How does a small helical protein grip a surface where greasy leucines and aromatic rings lie among positively charged side chains? It has to cover the nonpolar groups while leaving polar ones with a partner or access to water. Here a 71-residue minibinder faces that problem on a polyketide cyclase/dehydrase/lipid transport protein from Actinophytocola. All structures and binding effects below are computed, not measured.

Target: MRVIHTETEIHAAPAAVWAVLIDFAAYPEWNPFITDAEGKLAVGETLTLRMLLGGEKEQTFTPEVRSVRENAELRWLGALRWSWLFSGEHRFALSTVGDGTRLEQSEVFRGVLVPLLRTTIDQTERDFRTLNAALKERVESA

Starting binder, the initial lead: QDFDDDDDDEASEKLVERAVRRLIKKYKRSGDDDDRGRRVRREAEELMRFIFADSATPESLRRMWDYIRNQ

A model of the two together, with the target as the first chain:
């Protein structure tokens, strides 16, 4: 098991951050990591996400939604074909800090490939930071 | 993808399981930071990317595994 965790402070209320985060139709406009997102955002639903890994390689993921807590948390679980092989539970969490928001983006990686995929996991952590910066810019310039 | 139970998916899973077991064995015989260990990690990355491809089949996985095994 490996956990990656990133965070940033966004100078806007959690509701403003949430509105951008759940607006999947707008992702191609601002999101440098999840370049397209489709599906119903409800627990148990399957999403189709197009991710640009390291800014270079596009991959499609079909995770299952695990949590949708308005203004607070979005979580989904994806697996590489079989969960024993490689899975990732992706989480966005929003909390209030002063007049702004603490955004946390994290993932729990599980499966037998985890020790062998350090390059992929390290790159994912960097891609999370890139997403965080773009989300901050989108929300704050609104 | 996670819910497929067809015969092709089961065959693919068995091939991938064998490939992964061999990669783990190679990795245990090498260090994380030595050239052999880095090569095994690169092979695991290649296998992962191949499995993400929508067209992965038992036949194509076997060809990929044969390529990885001979590197």
């Amino acid at each position: 098991m490996r956990v990656i965790h990133t965070e940033t402070e966004i100078h806007a209320a959690p509701a403003a951050v949430w509105a951008v985060l759940i607006d999947f139709a707008a992702y191609p406009e601002w999101n440098p990591f999840i370049t397209d997102a489709e599906g119903k955002l409800a627990v148990g639903e399957t999403l189709t996400l197009r991710m640009l890994l390291g800014g270079e390689k596009e991959q499609t993921f079909t995770p299952e939604v695990r949590s949708v807590r308005e203004n607070a948390e979005l979580r989904w679980l994806g697996a590489l074909r079989w969960s024993w092989l490689f899975s990732g539970e992706h989480r966005f969490a929003l909390s209030t800090v002063g007049d702004g928001t603490r955004l946390e983006q994290s993932e729990v990686f599980r499966g037998v490939l985890v020790p062998l995929l350090r390059t992929t996991i390290d790159q994912t952590e960097r891609d999370f930071r890139t997403l965080n910066a773009a989300l901050k810019e989108r929300v704050e310039s609104a | 993808q996670d819910f497929d139970d067809d015969d092709d998916d089961e065959a693919s899973e068995k091939l991938v399981e064998r490939a992964v077991r061999r990669l783990i064995k190679k990795y245990k015989r090498s260090g994380d930071d030595d050239d052999r260990g880095r090569r095994v990690r690169r092979e695991a990355e290649e296998l992962m990317r191949f499995i993400f491809a929508d067209s992965a089949t038992p036949e194509s996985l076997r060809r990929m595994w044969d390529y990885i095994r001979n590197q």

Trial 1. What follows from V to I at position 16, V to F at position 20 and D to A at position 32? Binder V16 rests on target W82 and L85, V20 meets target V112 and L113, and D32 forms a salt bridge with target R118.

Prediction: Affinity falls sharply, and no reliable pose emerges. Crowding or the missing charge could be responsible.

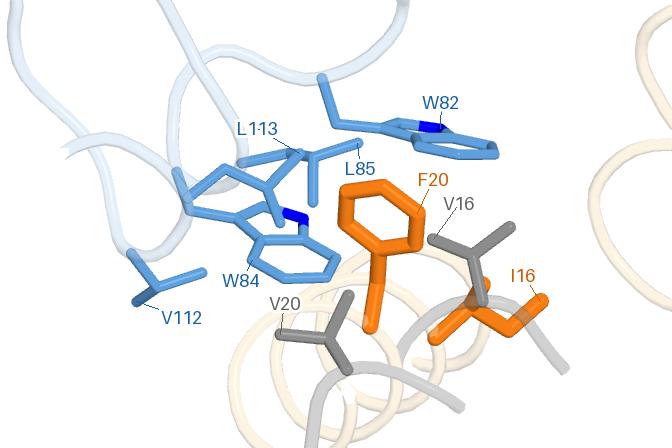
V to I at position 16 and V to F at position 20, overlaid on the earlier pose near target W82, L85, V112 and L113, with old side chains gray, new ones orange and target residues blue. The close-ups each come from a single predicted structure, whose polar contacts are dashed; the discussion ignores those that don't recur across predictions.

Trial 2. What about Q to D at position 1, D to E at position 2, V to A at position 16 and L to A at position 23? The first two lack steady contacts, V16 touches target W82 and L85, and L23 grazes target L116.

Prediction: The modelled interaction gets much weaker, with placement uncertain. Trimming two nonpolar side chains together may remove too much packing.

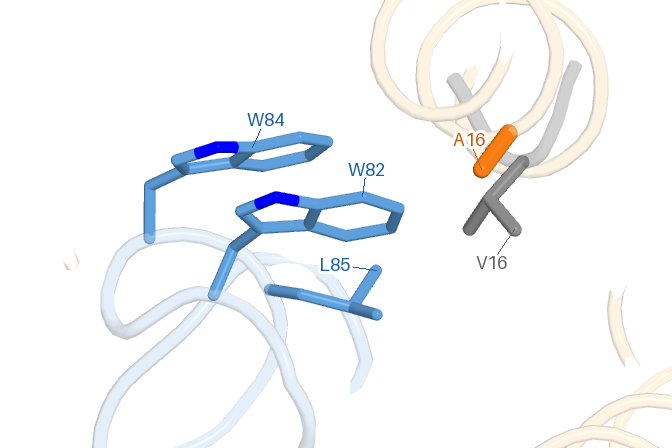
V to A at position 16, beside target W82, W84 and L85.

Trial 3. How does the binder respond to Q to I at position 1, V to F at position 16 and A to M at position 44? Q1 has no steady partner, V16 contacts target W82 and L85, and A44 sits against target L116.

Prediction: The calculation strongly disfavors this set and settles on no pose. The larger side chains may not fit.

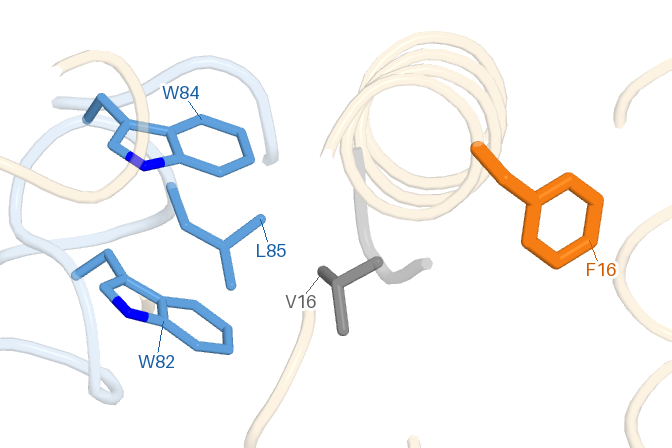
V to F at position 16, overlaid on the earlier pose near target W82, W84 and L85.

Trial 4. Consider E to R at position 13, V to L at position 40 and E to R at position 45. E13 hydrogen-bonds to target W84, V40 brushes target L116, and E45 hydrogen-bonds to target T120. What happens?

Prediction: Expected affinity drops steeply, without a dependable structure. Arginine cannot replace glutamate as a hydrogen-bond acceptor, a plausible cause.

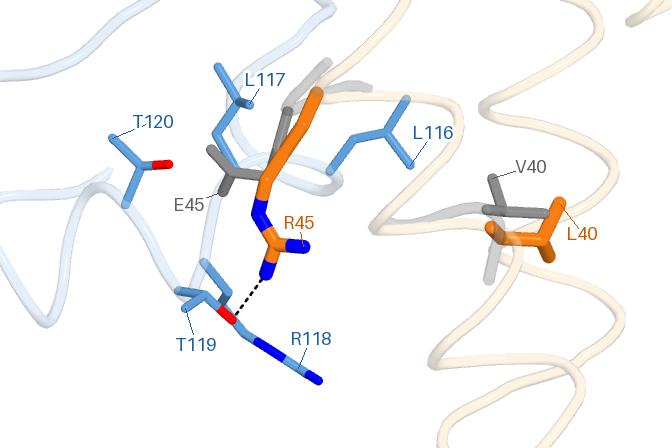
E to R at position 45 and V to L at position 40, beside target L116 through T120.

Trial 5. What comes of L to W at position 23, R to K at position 41 and A to P at position 44? All three original residues touch target L116, L23 only lightly.

Prediction: These mutations are expected to reduce affinity greatly, and the pose is unresolved. Proline may disrupt the second helix, though tryptophan's bulk is also suspect.

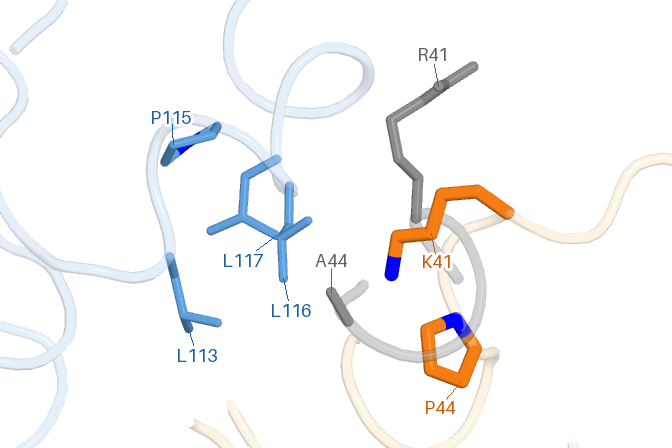
R to K at position 41 and A to P at position 44, overlaid on the earlier pose near target L113, P115, L116 and L117.

Trial 6. What is the effect of D to L at position 2, S to K at position 12 and V to L at position 20? D2 has no steady contact, S12 lies against target W82, and V20 against target V112 and L113.

Prediction: Modelled binding is far weaker, with no trustworthy pose. Longer side chains might push the first helix away.

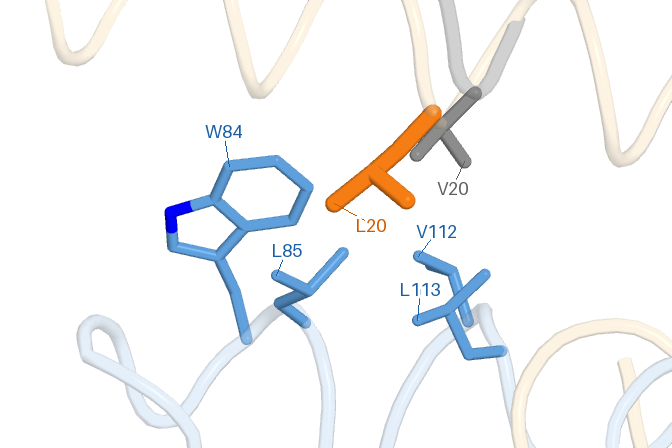
V to L at position 20, overlaid on the earlier pose near target W84, L85, V112 and L113.

Trial 7. How do Q to F at position 1, D to Q at position 9 and F to Y at position 52 fare? Q1 lacks a partner, D9 engages target R81 and W82, and F52 contacts target Q59, F61 and L80.

Prediction: They are heavily disfavored, and the calculation cannot place the binder confidently. Glutamine cannot keep the R81 salt bridge, and tyrosine's hydroxyl may suit its surroundings poorly.

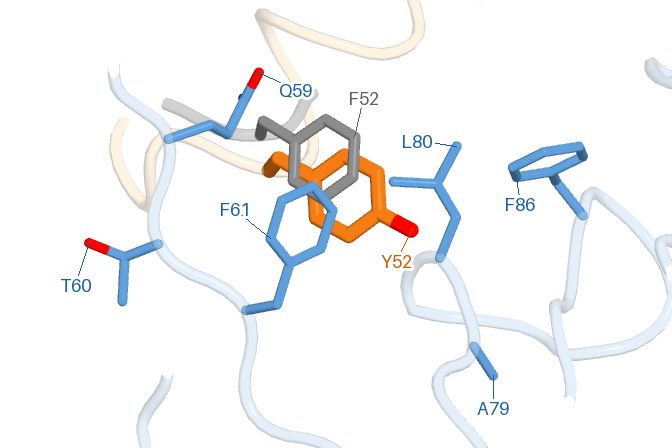
F to Y at position 52, beside target Q59, F61 and L80.

Trial 8. What does F to L at position 52 do alone, replacing the ring against target Q59, F61 and L80?

Prediction: Affinity rises, and this becomes the current lead. Leucine keeps all three partners. Binder R41, M48 and I51 gain contacts with target T119, F86 and W82 respectively, while M48 leaves target T120 and I51 leaves target R81. The smaller side chain probably lets the second helix settle differently.

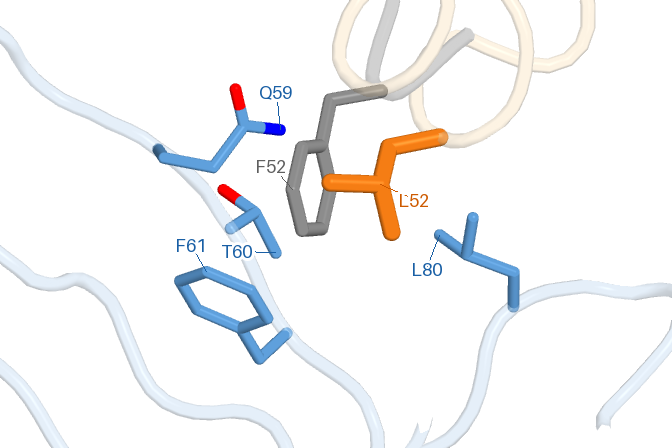
F to L at position 52, beside target Q59, F61 and L80.

Trial 9. Does E to R at position 17 matter, where glutamate lies against target W84?

Prediction: The modelled interaction is essentially unchanged, so the current lead stays. Arginine also rests on W84, suggesting that charge matters little here.

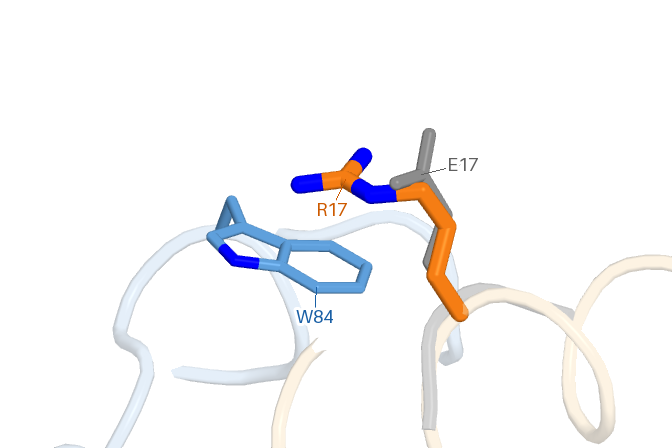
E to R at position 17, beside target W84.

Trial 10. What if E to R at position 17 accompanies M to F at position 48 and W to Y at position 65? E17 touches target W84, M48 touches target L80 and F86, and W65 has no steady contact.

Prediction: The calculation favors the combination, and all three carry forward. Binder F48 keeps methionine's partners and adds target F61 and L117. Since R17 alone was neutral and Y65 makes no steady contact, fuller packing by F48 is the likeliest explanation, though it is not isolated.

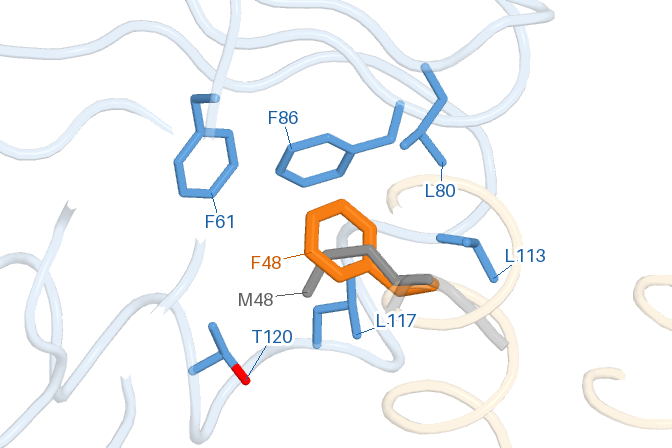
M to F at position 48, among target F61, L80, F86, L113 and L117.

Trial 11. Take D to E at position 9, V to A at position 16, R to Y at position 49 and A to N at position 53. D9 engages target R81 and W82, V16 touches target W82 and L85, R49 sits near the like-charged target K57, and A53 lacks a partner. What results?

Prediction: The set is expected to enhance affinity and becomes the current lead. Binder E9 keeps the salt bridge and adds a hydrogen bond to target W82. Y49 lies against target L53, K57 and Q59, and binder N53 hydrogen-bonds to Q59. A16 releases target L85, which binder V20 picks up. Relieved repulsion and new contacts probably help, but credit cannot be divided. Alanine at 16, also present in trial 2, is evidently tolerated in this setting.

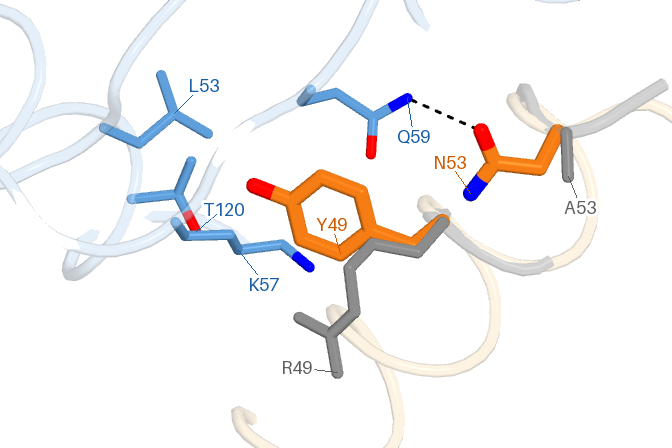
R to Y at position 49 and A to N at position 53, beside target L53, K57 and Q59.

Trial 12. Where do E to K at position 13, L to G at position 23 and D to E at position 33 lead? E13 contacts target W82 and hydrogen-bonds to target W84, while L23 and D33 skim target L116 and R118 respectively.

Prediction: Computed affinity falls a long way. Binder K13 touches both tryptophans but loses the hydrogen bond, and E33 has no steady contact. The lost bond may matter, as may glycine loosening the helix.

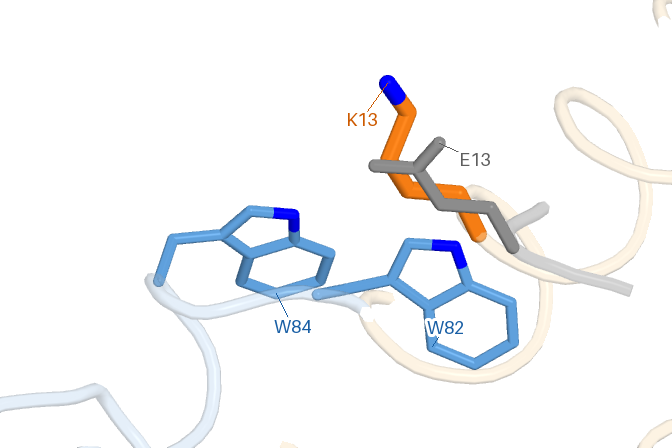
E to K at position 13, beside target W82 and W84.

Trial 13. What about R to A at position 17, G to E at position 31, D to G at position 32 and Y to F at position 49? R17 touches target W84, G31 has no partner, D32 pairs with target R118, and Y49 contacts target L53, K57 and Q59.

Prediction: Expected affinity holds level, and the current lead stays. Binder A17 and F49 keep their partners, while the R118 salt bridge disappears. That bridge and the tyrosine hydroxyl seem dispensable, unless effects cancel.

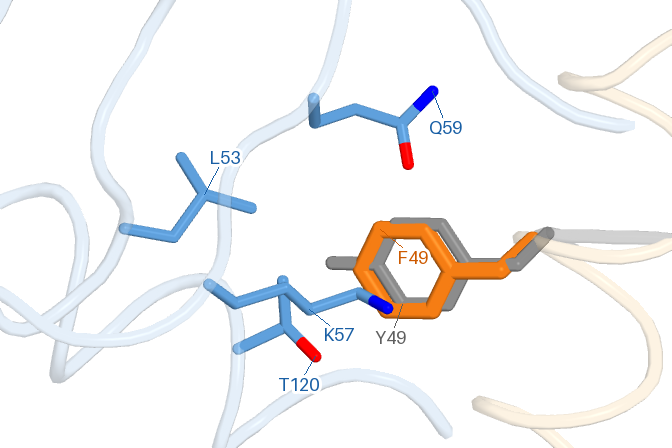
Y to F at position 49, beside target L53, K57 and Q59.

Trial 14. What does I to F at position 24 change, where isoleucine just reaches target V112 and L116?

Prediction: The calculation shows no real preference, and the mutation is not kept. The ring packs against target V112, P115 and L116, but binder V20 loses target L85, possibly offsetting the gain.

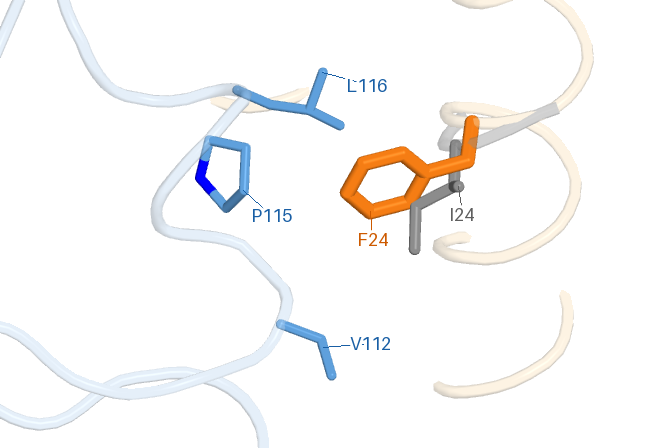
I to F at position 24, beside target V112, P115 and L116.

Trial 15. How does L to S at position 47 fare, given leucine's glancing contact with target L113?

Prediction: The modelled interaction gets much weaker. Serine makes no steady contact, but so small a loss hardly explains the result. Leucine may support the binder's own core.

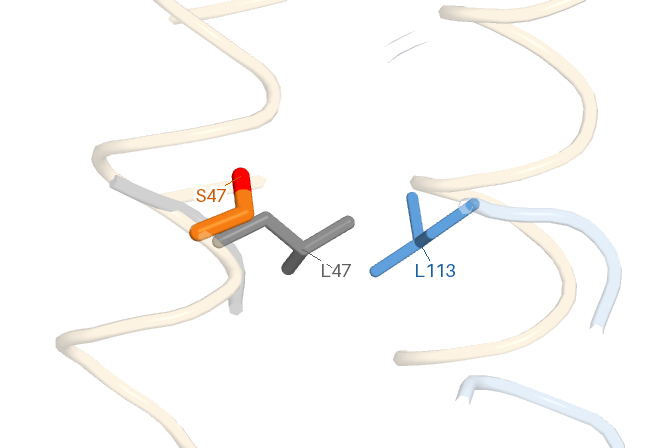
L to S at position 47, beside target L113.

Trial 16. What follows from Y to L at position 49, I to M at position 51 and L to V at position 61? Y49 contacts target L53, K57 and Q59, I51 touches target L80 and W82, and binder L61 touches W82.

Prediction: Affinity falls. Binder M51 adds target L85, but L49 retains only Q59, V61 no longer reaches W82, and binder A56 loses its backbone hydrogen bond to target R81. Reduced coverage is the probable cause.

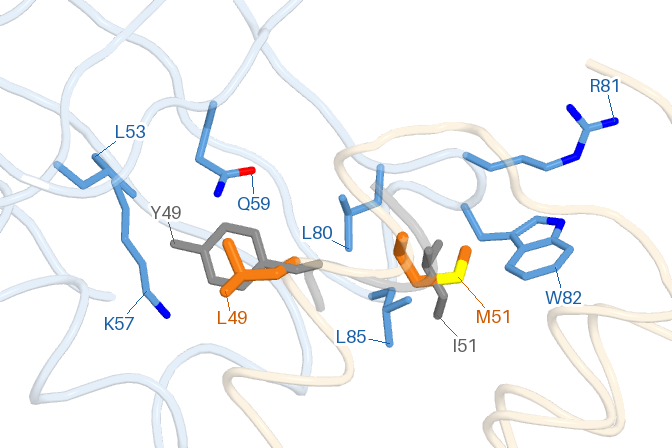
I to M at position 51 and Y to L at position 49, near target L53, K57, Q59, L80, W82 and L85.

The best design is that of trial 11, which includes the mutations from trials 8 and 10. It has a confident modelled interface and is predicted to bind far better than the start.

Final binder: QDFDDDDDEEASEKLARRAVRRLIKKYKRSGDDDDRGRRVRREAEELFYFILNDSATPESLRRMYDYIRNQ

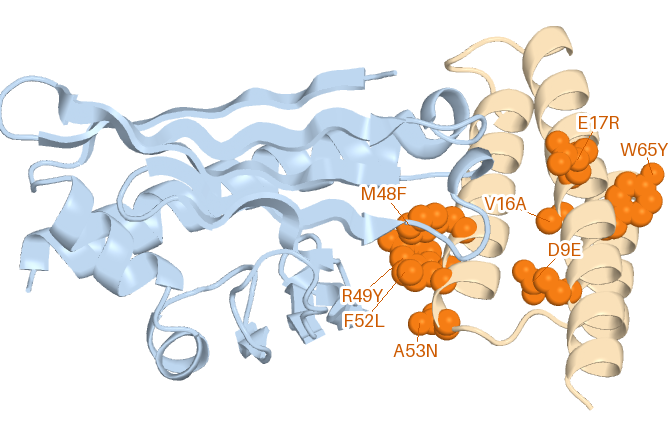
The final complex, with the target pale blue, the binder pale orange and side chains that differ from the start as orange spheres.

What does this target want? The predictions favor a nonpolar center, with binder F48 and the smaller L52 over target L80 and its neighbors, and I51 and L61 against target W82. They favor an aromatic ring at position 49, beside target K57. Around this center, the favored design pairs binder E9 with target R81 and uses E13, E45 and N53 to hydrogen-bond to target W84, T120 and Q59. It keeps binder positions 12, 16, 20 and 44 compact, although the evidence for these and the polar contacts comes from combined mutations.

Positions 17, 24 and 32 appear tolerant. The calculations argue against serine at 47 and, less directly, against positive charges at 13 and 45, proline or glycine substitutions within the helices, and shortening both 49 and 61.